The target is Protein RSI-1 from Magnoliopsida, possibly a single domain of it: MVLTYLVIAQSLKGYKKLRPRDCKPKCTYRCSATSHKKPCMFFCQKCCAKCLCVPKGVYGNKQACACYNNWKTKEGKPKCP

The starting design is a 94-residue minibinder: NLAKLIIKEAYKLKKKMRYYRKLIKKAKGNKAKRKIYKIKLKFVKIQFNHLQYMLAYVLAGEGHQNQEQEDELDEEVAALLAALEAIDAEADAD

Predicted complex (target, then binder):
């Protein structure tokens, strides 16, 4: 049963926190599909600096990073790309 | 506050980028002048990238205490960056 716990724990850790230095390359990929790269990079790096997590893919999948997904403006708009 | 001081400096660098891009266009046909101005533009871009990284870090740390002010600064930075993206696209079109 110890091995089963480790497999479940590893599955739950599929979204491990980044090191601060990992934010730039992760954001570079995240922002690679937009024509608005500079604003995308600013907000992605700002959010990653707080959350140490960037959703995989060039858009969507924010549910993988709760902190990143939940950061909103006063009007309730998503802050993180 | 620190974020507003960095934003003011970023506007100065934006003006320098636009200035050097105009000089590059005016030097059409003069490869030596264009090379010199492109080198100067590259240094200004490097300085701006450092400020942009600092802004992202500083504004991430200023969070929750004044969300309306943070949102206004974020929107100001976003508009500045969008304007720079337009300047870069203009230069890349030659």
């Amino acid at each position: 049963m110890v091995l089963t716990y480790l497999v479940i724990a590893q599955s739950l850790k599929g979204y491990k926190k980044l090191r601060p230095r990992d934010c730039k390359p992760k954001c570079t990929y995240r922002c690679s599909a937009t024509s608005h790269k500079k604003p995308c990079m600013f907000f992605c790096q700002k959010c990653c600096a707080k959350c140490l997590c960037v959703p995989k893919g060039v858009y969507g999948n924010k549910q993988a990073c709760a902190c990143y997904n939940n950061w909103k403006t006063k009007e309730g708009k998503p802050k993180c790309p | 506050n620190l974020a507003k001081l960095i934003i003011k400096e970023a506007y100065k660098l934006k003006k320098k980028m636009r200035y050097y891009r105009k000089l590059i266009k005016k030097a059409k046909g003069n490869k030596a002048k264009r090379k010199i101005y492109k080198i100067k533009l590259k240094f200004v871009k490097i300085q701006f990238n450092h400020l942009q990284y600092m802004l992202a870090y500083v504004l991430a740390g200023e969070g929750h205490q004044n969300q309306e002010q943070e949102d206004e600064l974020d929107e100001e930075v976003a508009a500045l960056l969008a304007a720079l993206e337009a300047i870069d696209a203009e230069a890349d079109a030659d």

The target's site is rich in lysine. Helical K37, K38, P39, F42, F43, Q45 and K46 are flanked by loop residues including H36, T73, K74 and K79, and the binder meets them mainly with helices 2 and 3. All structures and binding effects here come from computer modelling, not experiment.

Each mutant is compared with the reference, the best design so far. Replacements are in the binder, and the residues they contact are the target's.

Q: What happens with A to S at position 82 and D to L at position 88?

A: In helix 3, A82 grazes P39 and D88 forms a salt bridge with K38. The mutant scores far below the reference, with no reliable pose. Leucine cannot pair with lysine's charge, but either replacement could be responsible.

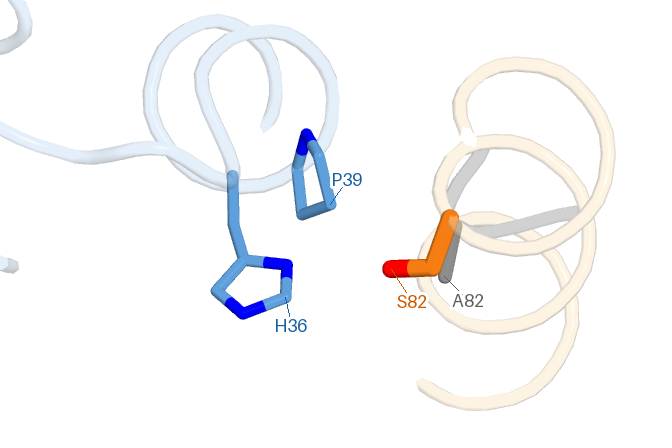
A to S at position 82 near target H36 and P39, with the old side chain gray, the new one orange and target residues blue. Each close-up shows one of several predicted models, with close polar atoms joined by dashes; a bond that most other predictions lack is treated as absent in the text.

Q: What about L to F at position 55 and A to L at position 60?

A: In helix 2, L55 brushes F42 and A60 rests against K46. Predicted binding is much weaker, and the complex cannot be modelled confidently. Both side chains grow, but it is unclear which fits poorly.

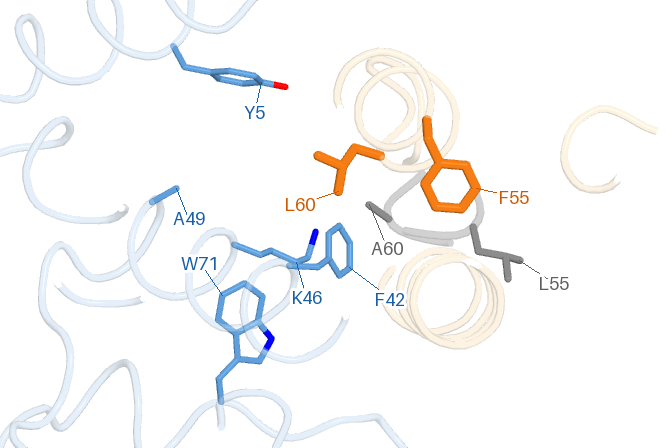
L to F at position 55 and A to L at position 60, with target F42, K46, A49 and W71.

Q: How do Y to F at position 53, D to F at position 71 and D to A at position 74 fare?

A: Y53 in helix 2 skims Q45. In helix 3, D71 pairs with K79 and hydrogen-bonds to K74's backbone, while D74 contacts F43 and pairs with K46 and K79. The combination is predicted to be highly deleterious, leaving the pose uncertain. Removing acids from between the target's lysines is a plausible cause.

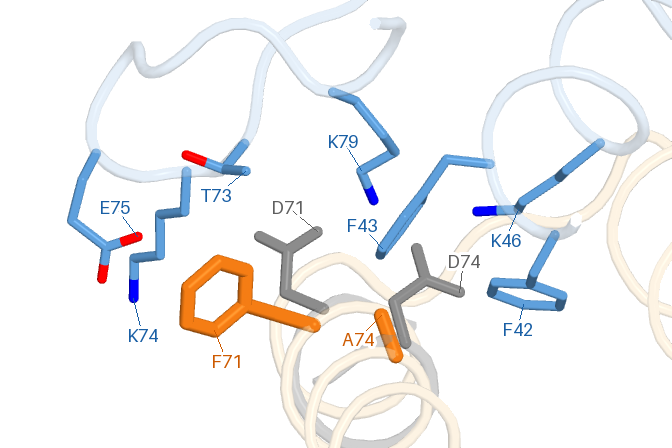
D to F at position 71 and D to A at position 74, overlaid on the reference pose near target F43, K46, K74 and K79.

Q: What follows from G to P at position 63, L to A at position 81 and E to D at position 85?

A: Loop residue G63 has no lasting contact. In helix 3, L81 lies against K38, P39 and F42, and E85 touches H36 and hydrogen-bonds to the backbone of K37 and K38. The set is predicted to be neutral and is not kept. A81 loses F42, but the binder's Q52 reaches it, perhaps compensating. D85 retains the backbone bonds and pairs with K38.

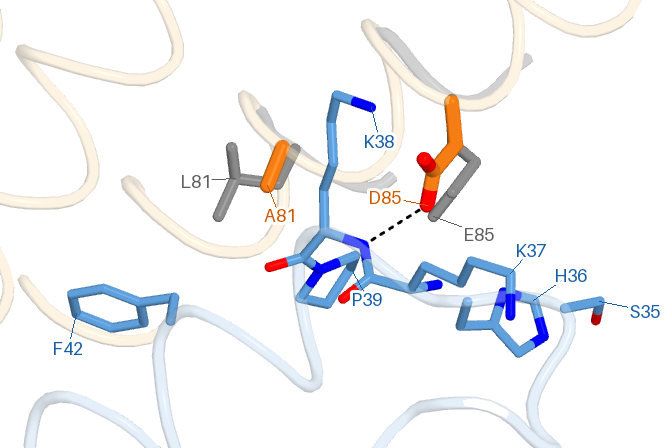
L to A at position 81 and E to D at position 85, with target K37, K38, P39 and F42.

Q: And L to R at position 81 with E to D at position 85?

A: L81 covers K38, P39 and F42, and E85 holds the neighboring backbone. Predicted affinity decreases sharply, and no dependable pose emerges. Since D85 is tolerated in the previous mutant, suspicion falls on arginine, which brings positive charge beside K38.

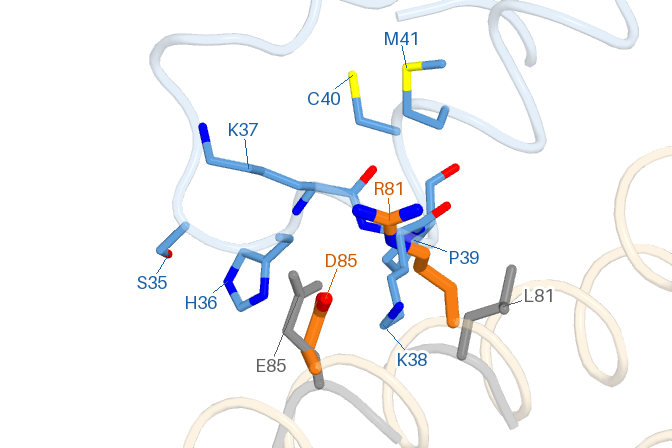
L to R at position 81 and E to D at position 85, overlaid on the reference pose near target K37, K38 and P39.

Q: What do N to D at position 49 and G to H at position 61 do?

A: Neither helix 2 residue contacts the target consistently. The pair is predicted to boost binding and becomes the reference. D49 forms a salt bridge with K24, and H61 leans on the target's A49. Either may help by extending the interface.

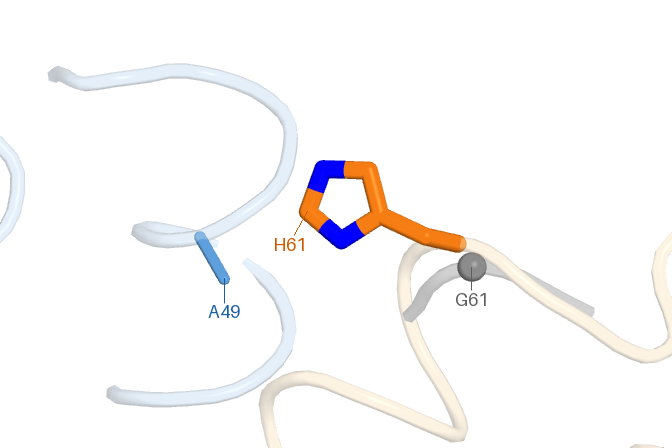
G to H at position 61, with target A49.

Q: What is the effect of N to S at position 66 and E to D at position 85?

A: N66 sits in a loop without stable contacts, while E85 bonds to the backbone of K37 and K38. The mutant scores level with the reference, which stays. S66 remains unengaged, and D85 keeps those bonds while pairing with K38, so either acid appears adequate.

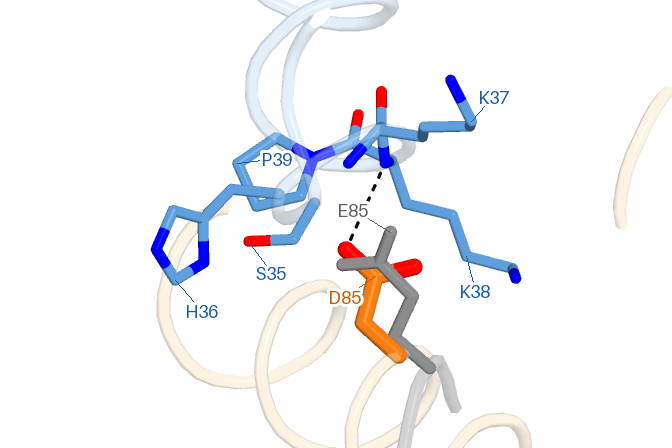
E to D at position 85, with target H36, K37 and K38.

Q: What about A to T at position 56, A to I at position 60 and L to A at position 81?

A: A56 nestles against F42, Q45 and K46, A60 against K46, and L81 against K38, P39 and F42. Predicted binding is essentially unchanged, and the reference stands. T56 keeps the same neighbors, and I60 additionally reaches A49, K50 and W71, so there is some room here. Losses may offset that gain: A81 leaves F42, H61 leaves A49, and the E70–K79 and D88–K38 binder–target salt bridges disappear.

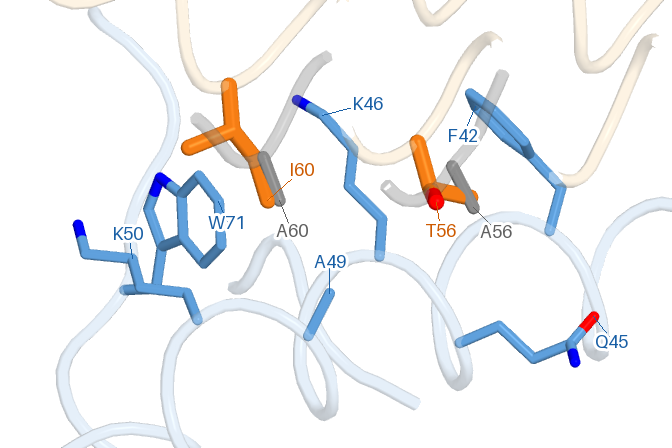
A to T at position 56 and A to I at position 60, with target F42, Q45, K46, K50 and W71.

Q: How does Y to T at position 53 with L to A at position 81 compare?

A: Y53 only grazes Q45, whereas L81 meets K38, P39 and F42. Predicted affinity increases, and both replacements are carried forward. T53 packs against Q45 and hydrogen-bonds to it, A81 retains K38 and P39, and the binder's Q52 bonds to K38's backbone. Shorter side chains may let the helices settle better, even though E70 loses K79 and D88 loses K38.

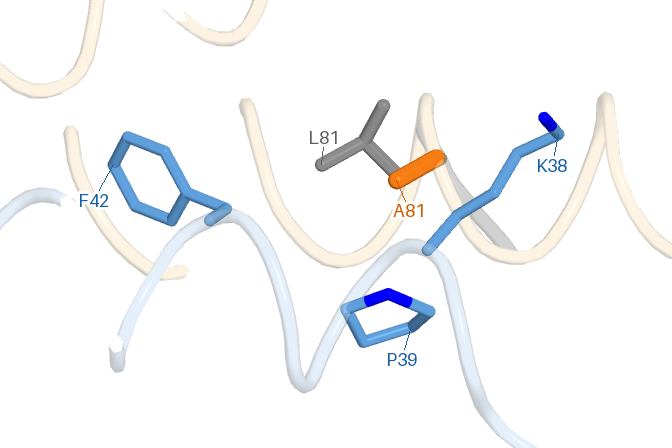
L to A at position 81, with target K38, P39 and F42.

Q: What comes of A to F at position 60 and D to E at position 74?

A: A60 touches K46, and D74 lies against F42 and F43 while bridging K46 and K79. This pair is predicted to diminish binding greatly, with no trustworthy pose. The charge is preserved, so the longer acid or the rigid ring may simply not fit.

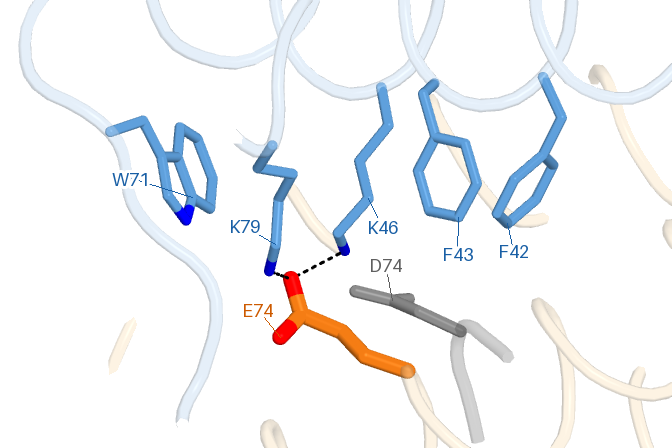
D to E at position 74, with target F42, F43, K46 and K79.

Q: What about D to Y at position 71 and E to W at position 85?

A: D71 engages T73, K74 and K79, while E85 touches H36 and K38 and bonds to K37's backbone. The mutant scores far below the reference and has no convincing placement. Bulky aromatics probably substitute poorly for these acids.

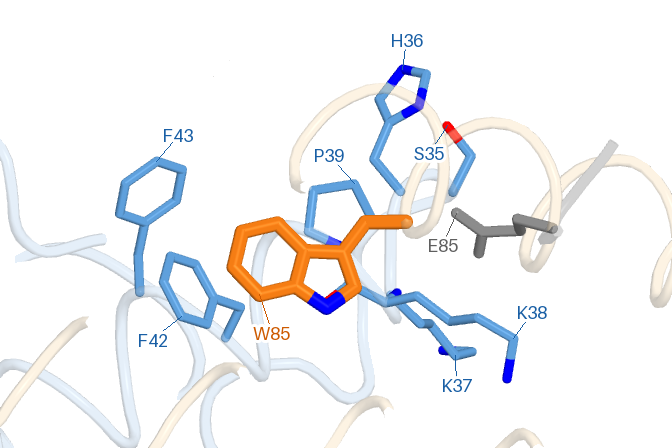
E to W at position 85, overlaid on the reference pose near target H36, K37 and K38.

Q: How do E to P at position 70, L to V at position 84 and D to E at position 88 fare?

A: Along helix 3, E70 pairs with K46, L84 brushes K38, and D88 now lacks a consistent partner. Predicted binding is stronger, making this the reference. V84 packs against K38, while P70 only skims K46 and E88 only skims K38. The binder's Q67 also loses its target contacts, so contacts explain little. Proline may suit the start of the helix.

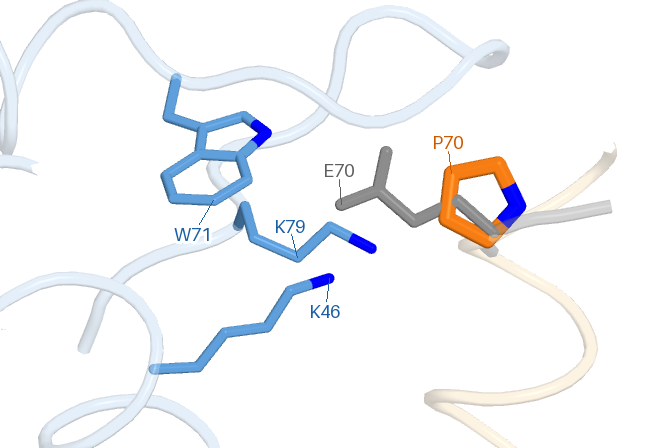
E to P at position 70, with target K46, W71 and K79.

Q: What happens with Q to E at position 69, A to R at position 81 and V to M at position 84?

A: Loop residue Q69 grazes K74, A81 sits on K38 and P39, and V84 on K38. The set is predicted to be strongly deleterious. E69 brushes K46 and W71, R81 keeps its neighbors, and M84 disengages. In helix 2, Q52 and T53 lose their hydrogen bonds and L59 leaves F42. Arginine beside K38 is again a suspect, though not tested alone.

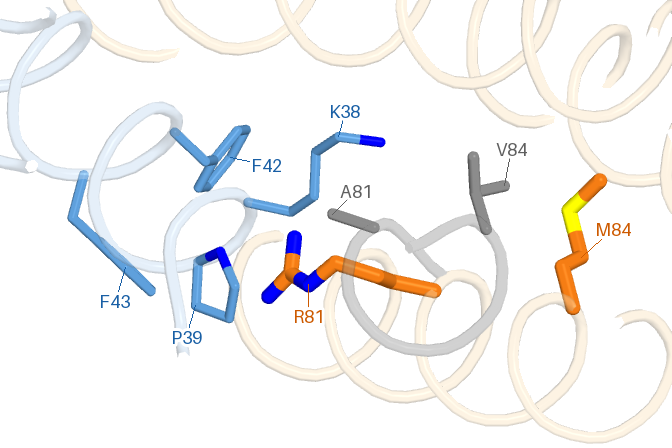
A to R at position 81 and V to M at position 84, with target K38, P39 and F42.

Q: And L to A at position 59 with E to N at position 85?

A: L59 in helix 2 covers F42 and K46, and E85 bonds to the backbone of K37 and K38. Predicted affinity decreases. A59 no longer reaches F42, and N85 bonds to S35's backbone instead. Lost hydrophobic cover and lost charge may both matter, despite a new salt bridge from E88 to K38.

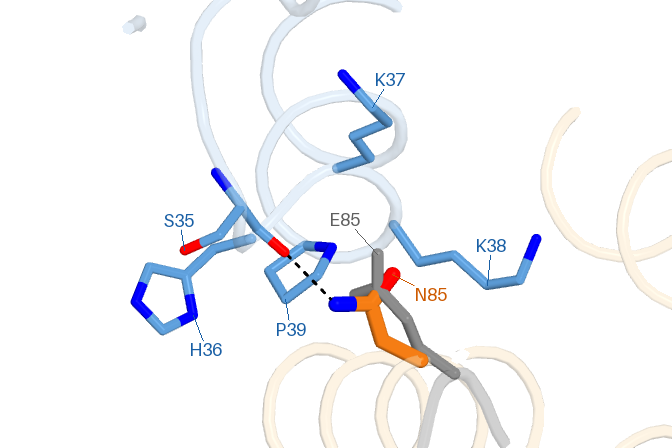
E to N at position 85, with target S35, K37 and K38.

Q: What do L to N at position 55 and D to N at position 74 do?

A: L55 lightly touches F42, while D74 bridges K46 and K79. Predicted binding is far weaker, with no reliable pose. Asparagine keeps aspartate's shape but cannot form salt bridges, although a polar residue at 55 could also disturb the binder's packing.

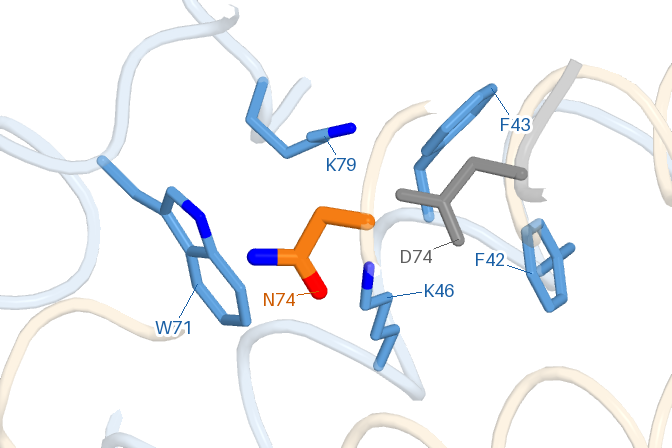
D to N at position 74, overlaid on the reference pose near target F43, K46 and K79.

Q: What about D to Y at position 74 and A to F at position 78?

A: D74 pairs with K46 and K79, and both it and A78, a helical turn away, lie against F43. The mutant scores far below the reference, and its pose is unresolved. The rings probably crowd F43, and the salt bridges become impossible.

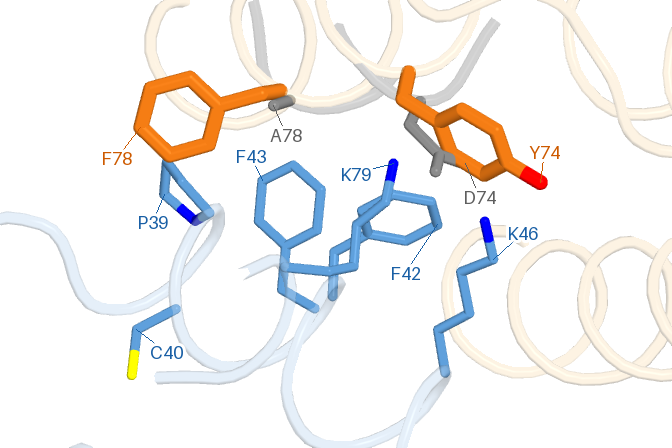
D to Y at position 74 and A to F at position 78, overlaid on the reference pose near target F42, F43, K46 and K79.

Q: How do A to W at position 78 and E to W at position 85 compare?

A: A78 rests on F43, and E85 holds the backbone of K37 and K38. They are predicted to diminish binding severely, and no confident complex results. Tryptophan is probably too large at one or both positions.

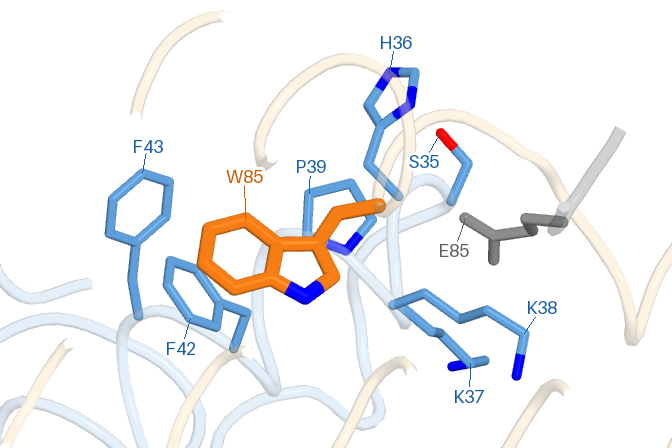
E to W at position 85, overlaid on the reference pose near target H36, K37, K38 and F43.

The best design scores far above the start and has a confidently predicted interface. It carries D49, T53, H61, P70, A81, V84 and E88: NLAKLIIKEAYKLKKKMRYYRKLIKKAKGNKAKRKIYKIKLKFVKIQFDHLQTMLAYVLAHEGHQNQEQPDELDEEVAALAAAVEAIEAEADAD

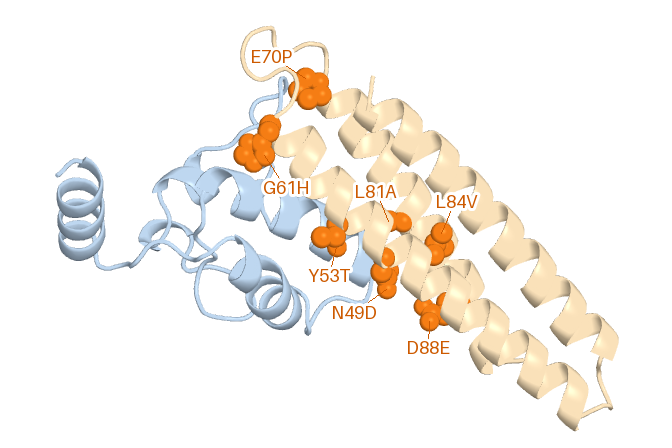
The final complex, with the target pale blue, the binder pale orange and side chains that differ from the start as orange spheres.

Q: What does this target want from a binder?

A: The predictions favor acids facing its lysines: D74 between K46 and K79, D71 beside K79, and E or D at 85 against the backbone of K37 and K38. D49 pairs with K38 in the final model. The salt bridges from positions 70 and 88 appear dispensable.

They also favor compact packing, with A56, L59 and V77 on F42, A78 on F43, and A81 and V84 on K38. Position 60, over K46, accepts alanine or isoleucine. At the rim, T53 bonds to Q45, Q52 to K38's backbone and H61 to A49's backbone.

Because replacements come in groups, individual blame remains an inference. Still, the predictions argue against changing D74, placing aromatics at 71, 78 or 85, or putting arginine at 81, and they suggest keeping leucine at 55 and 59.